Interface edits in an antibody Fv designed against an Aeromonas hydrophila toxin

Target, a type II toxin-antitoxin system RelE/ParE family toxin: MFNVSITQTAIECALDIEAFNTPKLGQDKAQALAESLLDDAEEHLSENPMRFRVCPSLASFGVVIRERIDDRRYRTLFSVDEVKGSVEVLLILHERQDIQGALTRHLLSYKLE

Starting Fv (heavy chain H: and light chain L:, each numbered sequentially; target residues carry no prefix): VH: EVQLQESGAELMKPGASVKISCKATGYSFTDKRMEWIKQRPGHSLEWIGEINMDSGRPYYNEKVKGKVTFTADASSNTAYMQLSSLTSEDSAVYYCARGKYQVNYWGQGTTLTVSS VL: DIELTQSPATLSVTPGDSVSLSCRASQSVEANLHWYQQKSHESPRLLIKYAAILVSGIPSRFSGSGSGTDFTLSINSVETEDFGVYFCQQKYGSQVTFGGGTKLDIK

Predicted complex (target, then binder):
Amino acid sequence: MFNVSITQTAIECALDIEAFNTPKLGQDKAQALAESLLDDAEEHLSENPMRFRVCPSLASFGVVIRERIDDRRYRTLFSVDEVKGSVEVLLILHERQDIQGALTRHLLSYKLE
Amino acid sequence: EVQLQESGAELMKPGASVKISCKATGYSFTDKRMEWIKQRPGHSLEWIGEINMDSGRPYYNEKVKGKVTFTADASSNTAYMQLSSLTSEDSAVYYCARGKYQVNYWGQGTTLTVSS
Amino acid sequence: DIELTQSPATLSVTPGDSVSLSCRASQSVEANLHWYQQKSHESPRLLIKYAAILVSGIPSRFSGSGSGTDFTLSINSVETEDFGVYFCQQKYGSQVTFGGGTKLDIK
Repeated sequence: MFNVSITQTAIECALDIEAFNTPKLGQDKAQALAESLLDDAEEHLSENPMRFRVCPSLASFGVVIRERIDDRRYRTLFSVDEVKGSVEVLLILHERQDIQGALTRHLLSYKLE
Repeated sequence: EVQLQESGAELMKPGASVKISCKATGYSFTDKRMEWIKQRPGHSLEWIGEINMDSGRPYYNEKVKGKVTFTADASSNTAYMQLSSLTSEDSAVYYCARGKYQVNYWGQGTTLTVSS
Repeated sequence: DIELTQSPATLSVTPGDSVSLSCRASQSVEANLHWYQQKSHESPRLLIKYAAILVSGIPSRFSGSGSGTDFTLSINSVETEDFGVYFCQQKYGSQVTFGGGTKLDIK
């Protein structure tokens, strides 16, 4: 079992998704969507997170960032530390969002730590 | 609906050992962890550790290492916590709970009283 | 280990008041901070997860904010059913810790 941690940026992503969907779905359903994205990340990434592919568009930076795409077309971007047995959820984005722009700034900060 | 039923209250003497059970029934989440939490009267909650209900692998708070032993019986969906060498500081309510970070389900609590 | 300090220890209010409860971590936990309510003679109940995500079924008068080390639970227009003790909890590392609690009492 891997310890799944959610970054501040990932929570901000979830809140943005809630806000974006509230006019269409109503507050209750938009909140449930945001909650489910975080719950799904913990459920699916706590066991065998290495089964999910490395994000190809970011491989050129030399940092291994993996992605899970769900049936609702949301991408969960995460890193795995196999030595510590931990997963860090970095972003949750809808498929139409600019992944490379969002992650480039994030990756430079993450990699230097 | 998930329910967590703990064993009944215990009155124990110093130096004894006790085993508290927690049986899960109903629909369960895919999360296999069972948490154990201690609450002394008038005090906050204190995490004791967790056990993977399928593998039986325990993980303890470092402060209670050697005091506490977790076991699980996956066939009956029951977790056990054994406390050894009881002292008055072990007098507390002990909760089992599921879902460490999320919506969770809590047992009703088991009151342990250790008195001389 | 990450210590969580809650303040105030007790808060006395009249139903209808709006309140904010503070939780401070000894080091950054990013967003991995959760809030629980415990009413007299009951088990705790999860209210807020990941600092700001309201649990399904919890009234919308509850909200959470903050990140890193400083976190706030807010209750807009306190109702009589809200009296009890509120705890914050973290699991950023492998060790879980709880705050000391804030008791919300009727004035």

All structures and binding outcomes below were computational predictions rather than measurements.

The first variant combined H:T30R in CDR-H1 with L:K91T in CDR-L3 and was a predicted gain for binding. H:T30 had hydrogen-bonded to E43, whereas the longer, positively charged arginine lay against E43 and formed salt bridges with both it and D40. L:91 only grazed N3 before and after. Charge pairing with the acidic helix was the likelier explanation, although neither edit was tested alone. This variant became the baseline.

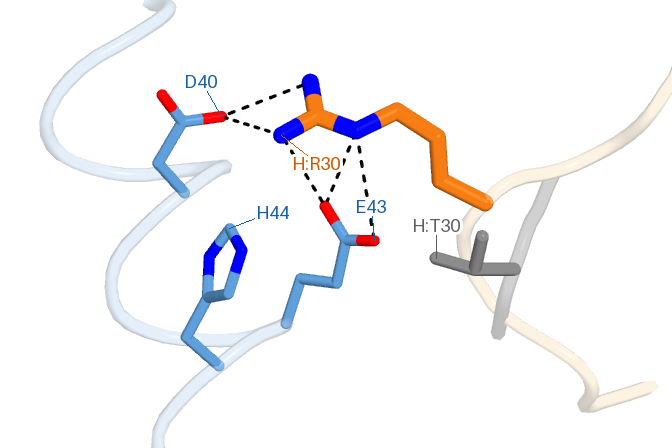
H:T30R beside D40, E43 and H44, with the old side chain in gray, the new one in orange and target residues in blue. Each close-up shows one of several predicted models, with close polar atoms joined by dashes; some don't hold up in repeat predictions, and the text doesn't count them.

Once H:R33F, L:L54R and L:G93D were introduced, the modelled interaction persisted at about the same strength. Phenylalanine at H:33 rested on M1 as arginine had, and L:93 lost a marginal contact with N3. In CDR-L2, L:54 kept its backbone hydrogen bond to Q31 and exchanged packing for another hydrogen bond to that residue. The baseline was retained.

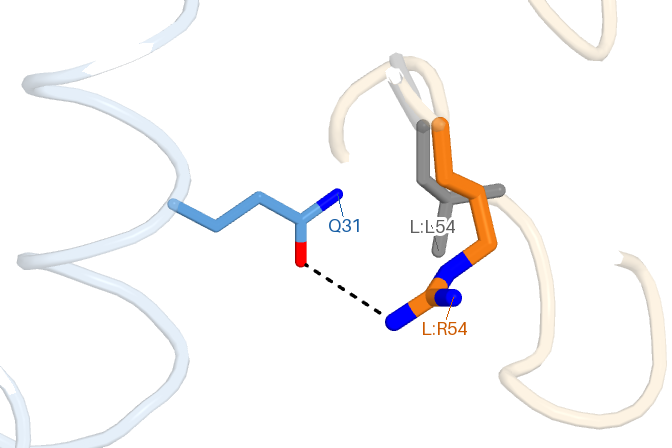
L:L54R beside target residue Q31.

With H:R30T and H:Q102R, the binder was expected to grip the target about as tightly as the baseline did. The return to threonine removed the salt bridges to D40 and E43. In CDR-H3, the new arginine kept the packing on D39, hydrogen-bonded to its backbone and paired with E42. Charge pairing gained at one site may have offset that lost at the other. Neither edit was kept.

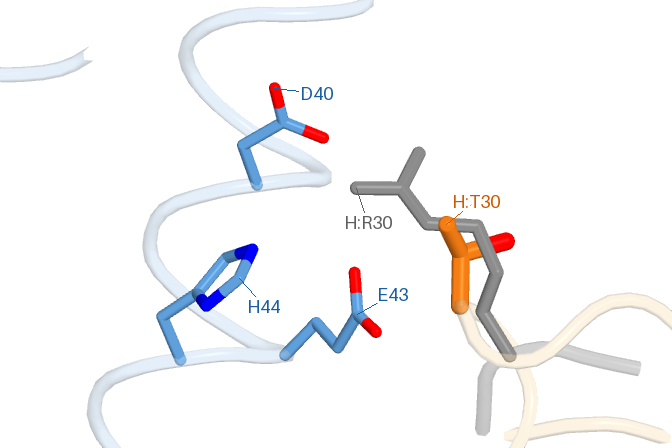
H:R30T with D40, E43 and H44.

The model indicated that H:Y101H with L:N32Y weakened the interface. H:Y101 had bonded to the V4 backbone and leaned on E42, but histidine made no lasting contact. In CDR-L1, tyrosine at L:32 preserved the hydrogen bond to the I6 backbone but lost the packing on S5 and I6. The binder shifted, losing CDR-L1 contacts with T7 and I11 and bringing L:A52 against L15. The larger ring may have fitted poorly beside the target strand. The variant was dropped.

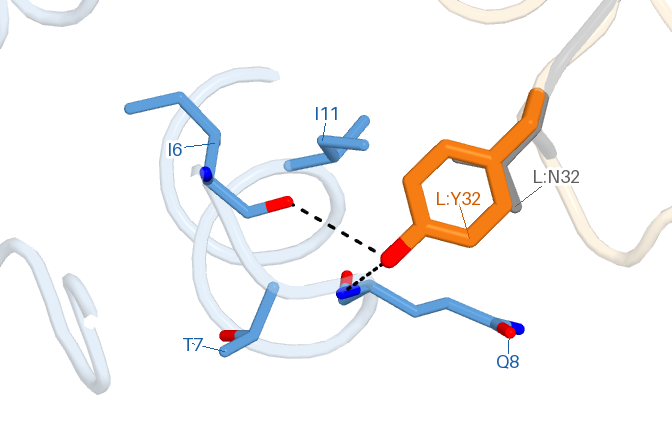
L:N32Y near I6, T7, Q8 and I11, with the old binder superposed on the new pose.

The computed outcome of L:N32F with L:T91N was a greatly destabilized complex, and the baseline stood. L:N32 had nestled against S5 and I6 and bonded to the I6 backbone, while L:T91 had scarcely reached N3. The variant could not be placed reliably, so its contacts were unknown. Replacing a small polar amide with a bulky ring was a plausible cause, but an effect of L:T91N could not be excluded.

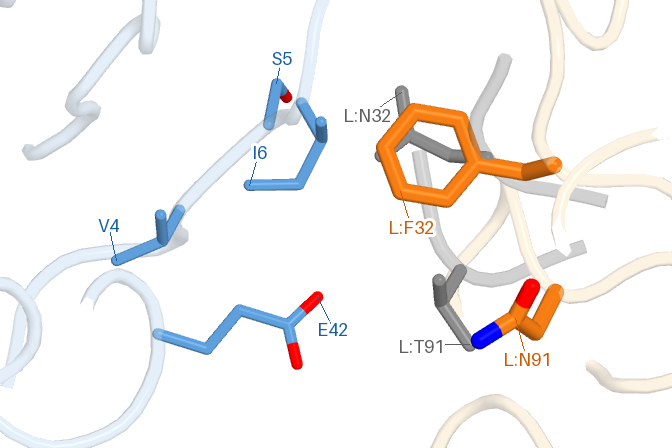
L:N32F and L:T91N with V4, S5, I6 and E42.

Together, H:Y101W, L:T91M and L:Y92D were a large predicted loss for binding and were discarded. In the baseline, H:Y101 met V4 and E42, L:T91 brushed N3, and L:Y92 lay on S5 with its backbone bonded to N3. No dependable binding mode emerged afterwards. The larger side chains may have crowded the strand, or aspartate may have been repelled by the target's acidic surface.

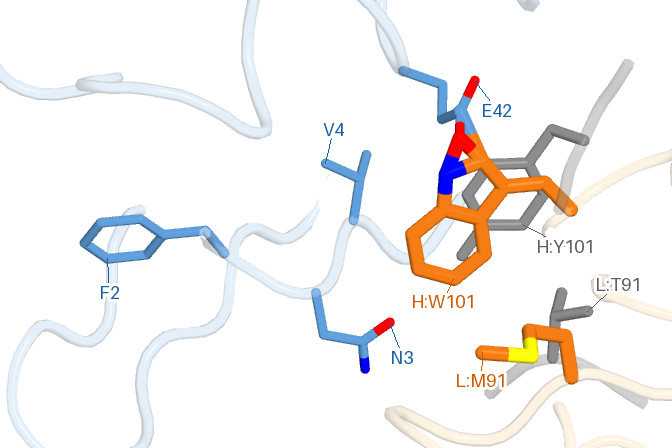
H:Y101W and L:T91M with F2, N3, V4 and E42.

Once H:R33G, H:Y101F and L:N32T were introduced, the predicted interaction weakened sharply. Glycine removed the side chain that had rested on M1, phenylalanine lacked the hydroxyl available for bonding to V4, and threonine put a shorter, branched group beside S5 and I6. The resulting complex was too uncertain to show which change mattered, and none was carried forward.

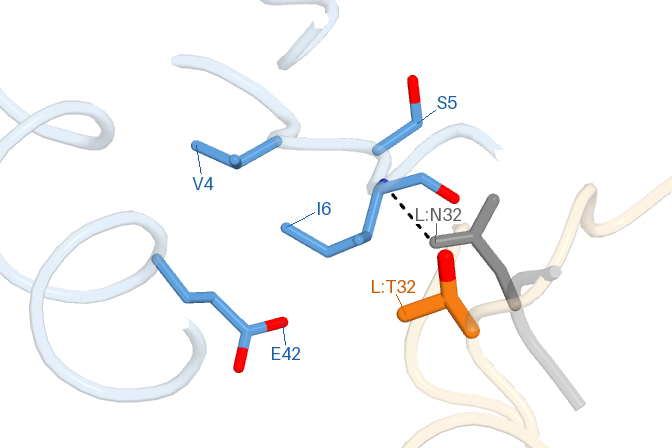
L:N32T with V4, S5, I6 and E42.

With L:E30K and L:S56R, the binder was expected to hold the target far more loosely than the baseline did. L:E30 had packed against T7 near the like-charged E88, and L:S56 had hydrogen-bonded to E35. Charge alone would seem to favor both edits, yet the model found no convincing placement. The contacts did not explain this result, and the baseline stayed.

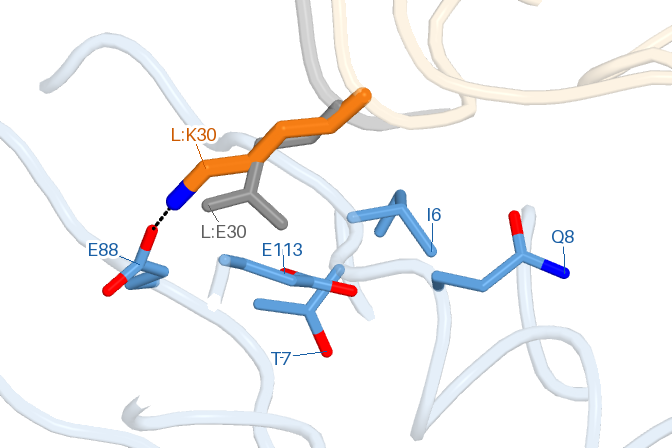
L:E30K with I6, T7, Q8, E88 and E113.

According to the model, H:N52D, H:Y101N and L:Y50I strengthened the interface. Isoleucine at L:50 covered I6, I11 and L38 as tyrosine had, and its aliphatic side chain plausibly suited that hydrophobic patch. Asparagine at H:101 exchanged the hydrogen bond to V4 for one to E42, while H:52 stayed peripheral. Elsewhere, L:A31 gained a backbone-to-backbone hydrogen bond with I6, H:R33 bonded to the F2 backbone and H:K32 met M1, although L:I53 left L15. Replacing two rings with smaller groups may have let the binder settle closer. All three edits entered the baseline.

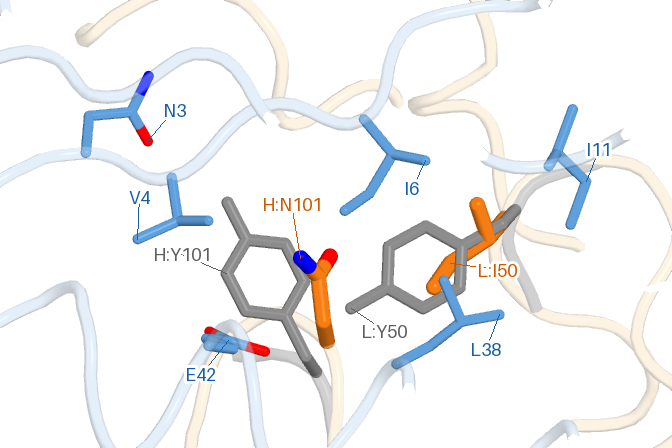
L:Y50I and H:Y101N with N3, V4, I6, I11, L38 and E42.

The predicted outcome of H:R33K, H:D52G and L:N32S was severe destabilization, with no trustworthy structure of the complex. H:R33 had engaged M1 and the F2 backbone, H:D52 had skimmed M1, and L:N32 had held S5 and I6. Lysine kept the charge and serine the polarity, so reach and hydrogen-bond geometry may have mattered, as may the flexibility of glycine. The edits were rejected.

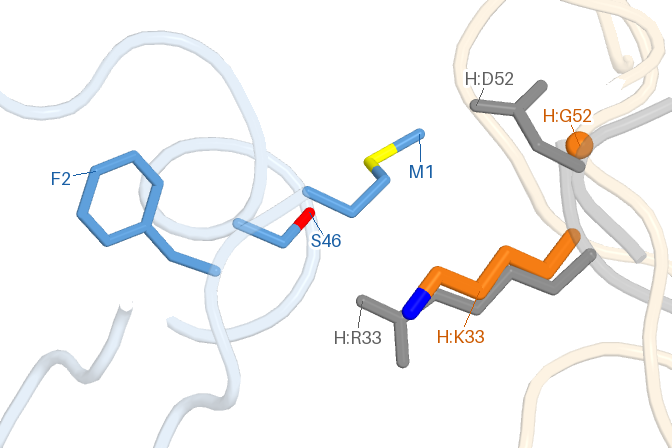
H:R33K and H:D52G with M1, F2 and S46.

The pair H:K32D and L:I53D was a large loss for computed binding and was not retained. H:K32 had contacted M1 and formed a salt bridge with E47, whereas aspartate found no stable partner. L:I53 had lain against I11, E35 and L38, but the binder now sat differently, with L:D53 paired to R73 and close to E95. Negative charge probably suited neither the acidic nor the hydrophobic part of the original site.

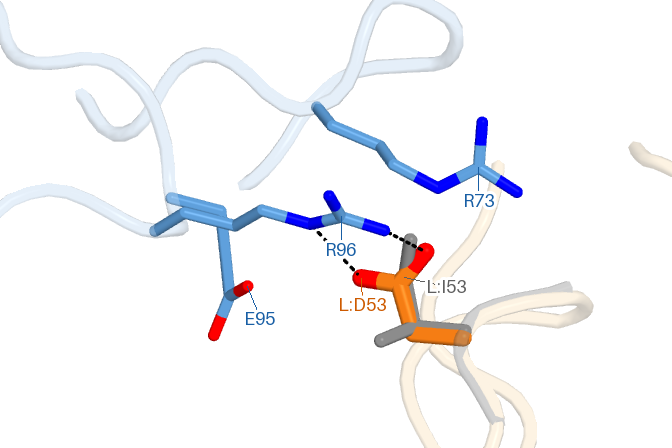
L:I53D near R73, E95 and R96, with the old binder superposed on the new pose.

Once H:K32N, H:Y59T and L:S94Y were introduced, the predicted strength of the interaction was essentially unaltered. Serine at L:94 had hardly reached N3, whereas tyrosine packed against it and bonded to the backbones of N3 and G85. The heavy chain, however, lost the E47 salt bridge, the M1 contacts of H:32 and H:59, and the bond from H:R33 to F2. These changes apparently cancelled, and the baseline remained.

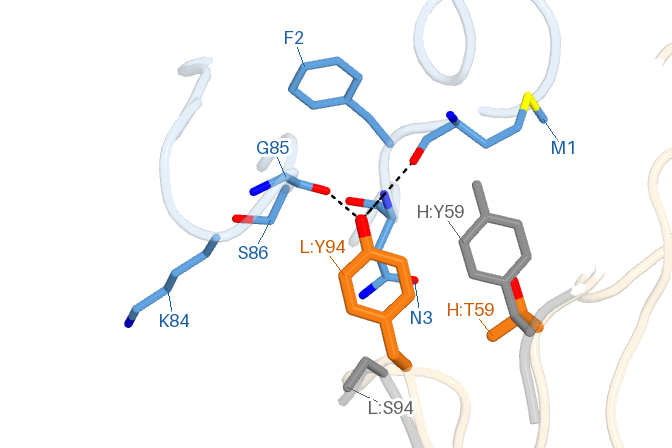
L:S94Y and H:Y59T with M1, F2, N3, K84, G85 and S86.

After L:E30L and L:T91N, the expected grip was far looser than that of the baseline, and both edits were dropped. L:E30 had rested on T7 and bonded to the Q8 backbone, while L:T91 lay at the fringe near N3. New contacts could not be assigned. Both variants that replaced L:E30 had fared badly, suggesting that its contacts outweighed repulsion from E88, but so had both that contained L:T91N.

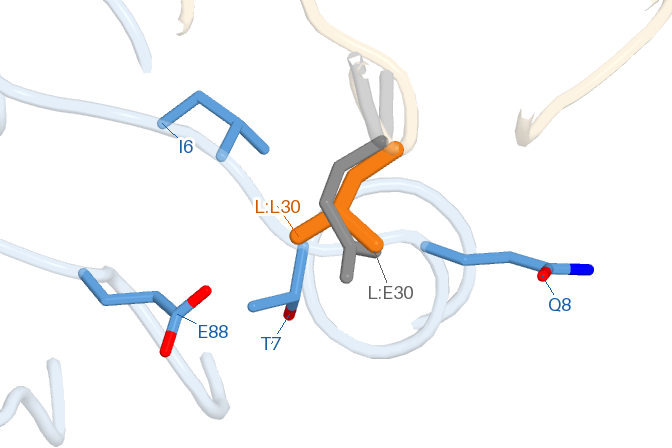
L:E30L near I6, T7, Q8 and E88, with the variant superposed on the earlier design's pose.

The model indicated that H:N101R, L:I50R and L:S56F greatly weakened the interface, leaving no reliable arrangement of the partners. The edits replaced hydrogen-bonding partners of E42 and E35, at H:101 and L:56 respectively, and put a charge where L:I50 had covered I6, I11 and L38. Burying arginine among such side chains would probably be costly even on an acidic target. The baseline was kept.

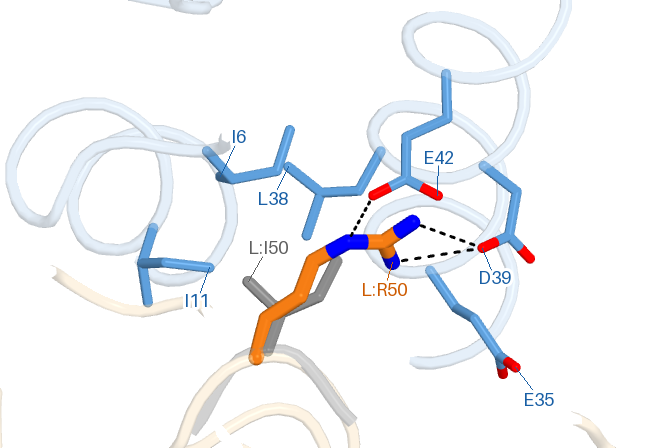
L:I50R with I6, I11, E35, L38, D39 and E42.

The computed outcome of H:Q102R with L:L54R was a more stable complex, which became the baseline. H:Q102 had only brushed D39, whereas arginine formed a salt bridge with E42. L:54 kept the same contacts with Q31. Each edit had appeared earlier in a neutral variant, on a different baseline and alongside the removal of another arginine. Here both added positive charge with none taken away, which may have better complemented the acidic helix.

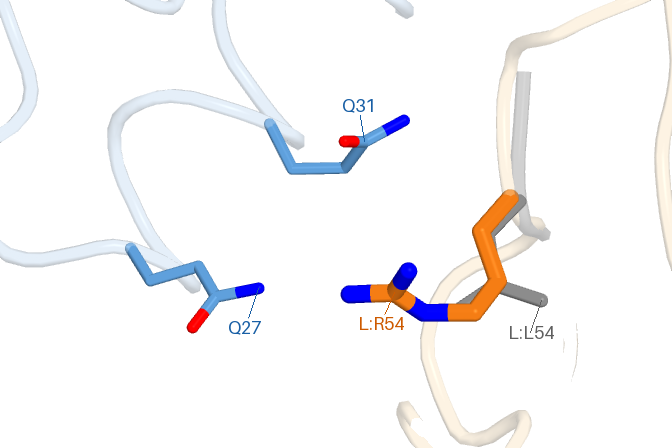
L:L54R with Q27 and Q31.

The combination of L:I50Y and L:Y92R was predicted to be binding-neutral and was not adopted. Tyrosine at L:50 again covered I6, I11 and L38, while L:I53 traded I11 for L15 and L:A31 lost its packing on I6. Arginine at L:92 kept the backbone bond to N3 and exchanged contact with S5 for a salt bridge to E88. The hydrophobic patch thus appeared to accept either side chain at L:50, although the new salt bridge could have masked a cost.

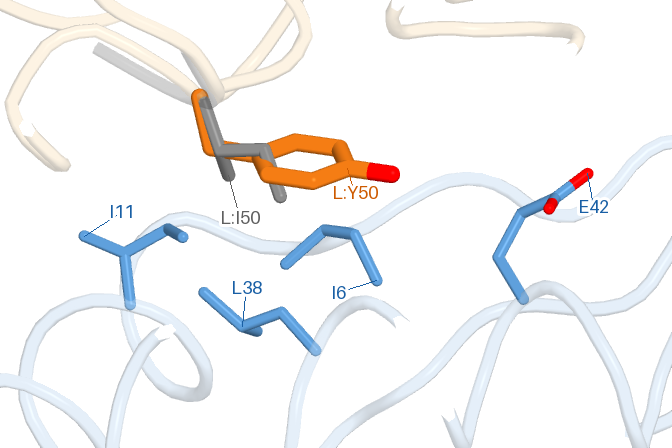
L:I50Y with I6, I11, L38 and E42.

Once H:R33F and H:M53P were introduced, the modelled interaction weakened, and the baseline stood. Phenylalanine packed against M1, which arginine had only grazed, and H:K100 also reached M1, but H:R30 lost its packing on E43. H:53 had no consistent target contact in either form. Because H:R33F had earlier been part of a neutral variant, proline may have distorted CDR-H2, although the contacts did not establish this.

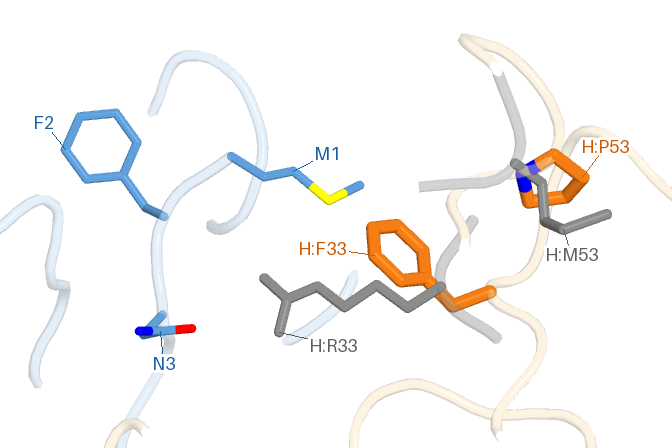
H:R33F and H:M53P with M1, F2 and N3.

The best design overall carried H:T30R, H:N52D, H:Y101N, H:Q102R, L:Y50I, L:L54R and L:K91T. It was predicted to bind far better than the starting Fv, and its interface was modelled with moderate confidence.

Final Fv: VH: EVQLQESGAELMKPGASVKISCKATGYSFRDKRMEWIKQRPGHSLEWIGEIDMDSGRPYYNEKVKGKVTFTADASSNTAYMQLSSLTSEDSAVYYCARGKNRVNYWGQGTTLTVSS VL: DIELTQSPATLSVTPGDSVSLSCRASQSVEANLHWYQQKSHESPRLLIKIAAIRVSGIPSRFSGSGSGTDFTLSINSVETEDFGVYFCQQTYGSQVTFGGGTKLDIK

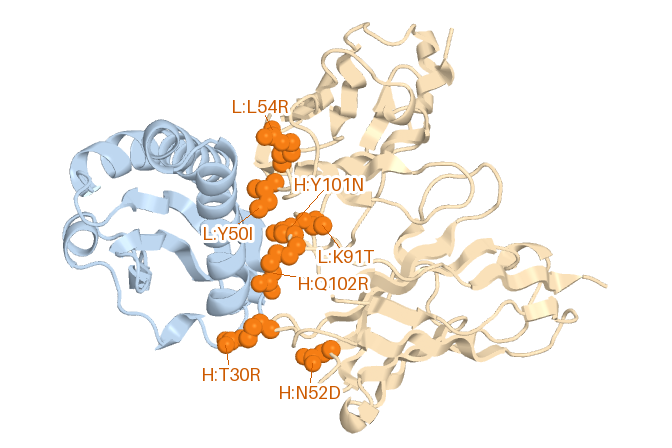
The whole final complex, with the target in pale blue, the binder in pale orange and side chains that differ from the start as orange spheres.

Overall, the predictions favored positive and polar side chains along the target's acidic helix. H:R30 paired with E43, H:R102 with E42, and the unedited L:K49 with E35 and D39, supported by H:N101 on E42, L:S56 on E35 and L:R54 on Q31. The patch formed by I6, I11 and L38 favored uncharged, largely hydrophobic partners, with isoleucine or tyrosine at L:50 and isoleucine at L:53. The stretch from N3 to Q8 favored close packing and hydrogen bonds involving the backbone, supplied by L:E30, the compact L:A31 and L:N32, and the main chain of L:92.

The predictions disfavored every variant that replaced L:N32, L:E30 or L:S56, put a charge at L:50 or L:53, or made H:32 acidic, although these edits always came with others and none was isolated as the cause. The favored pattern was to add positive charge facing the exposed acidic residues of the helix while preserving the hydrophobic contacts and the fit of CDR-L1 against the strand.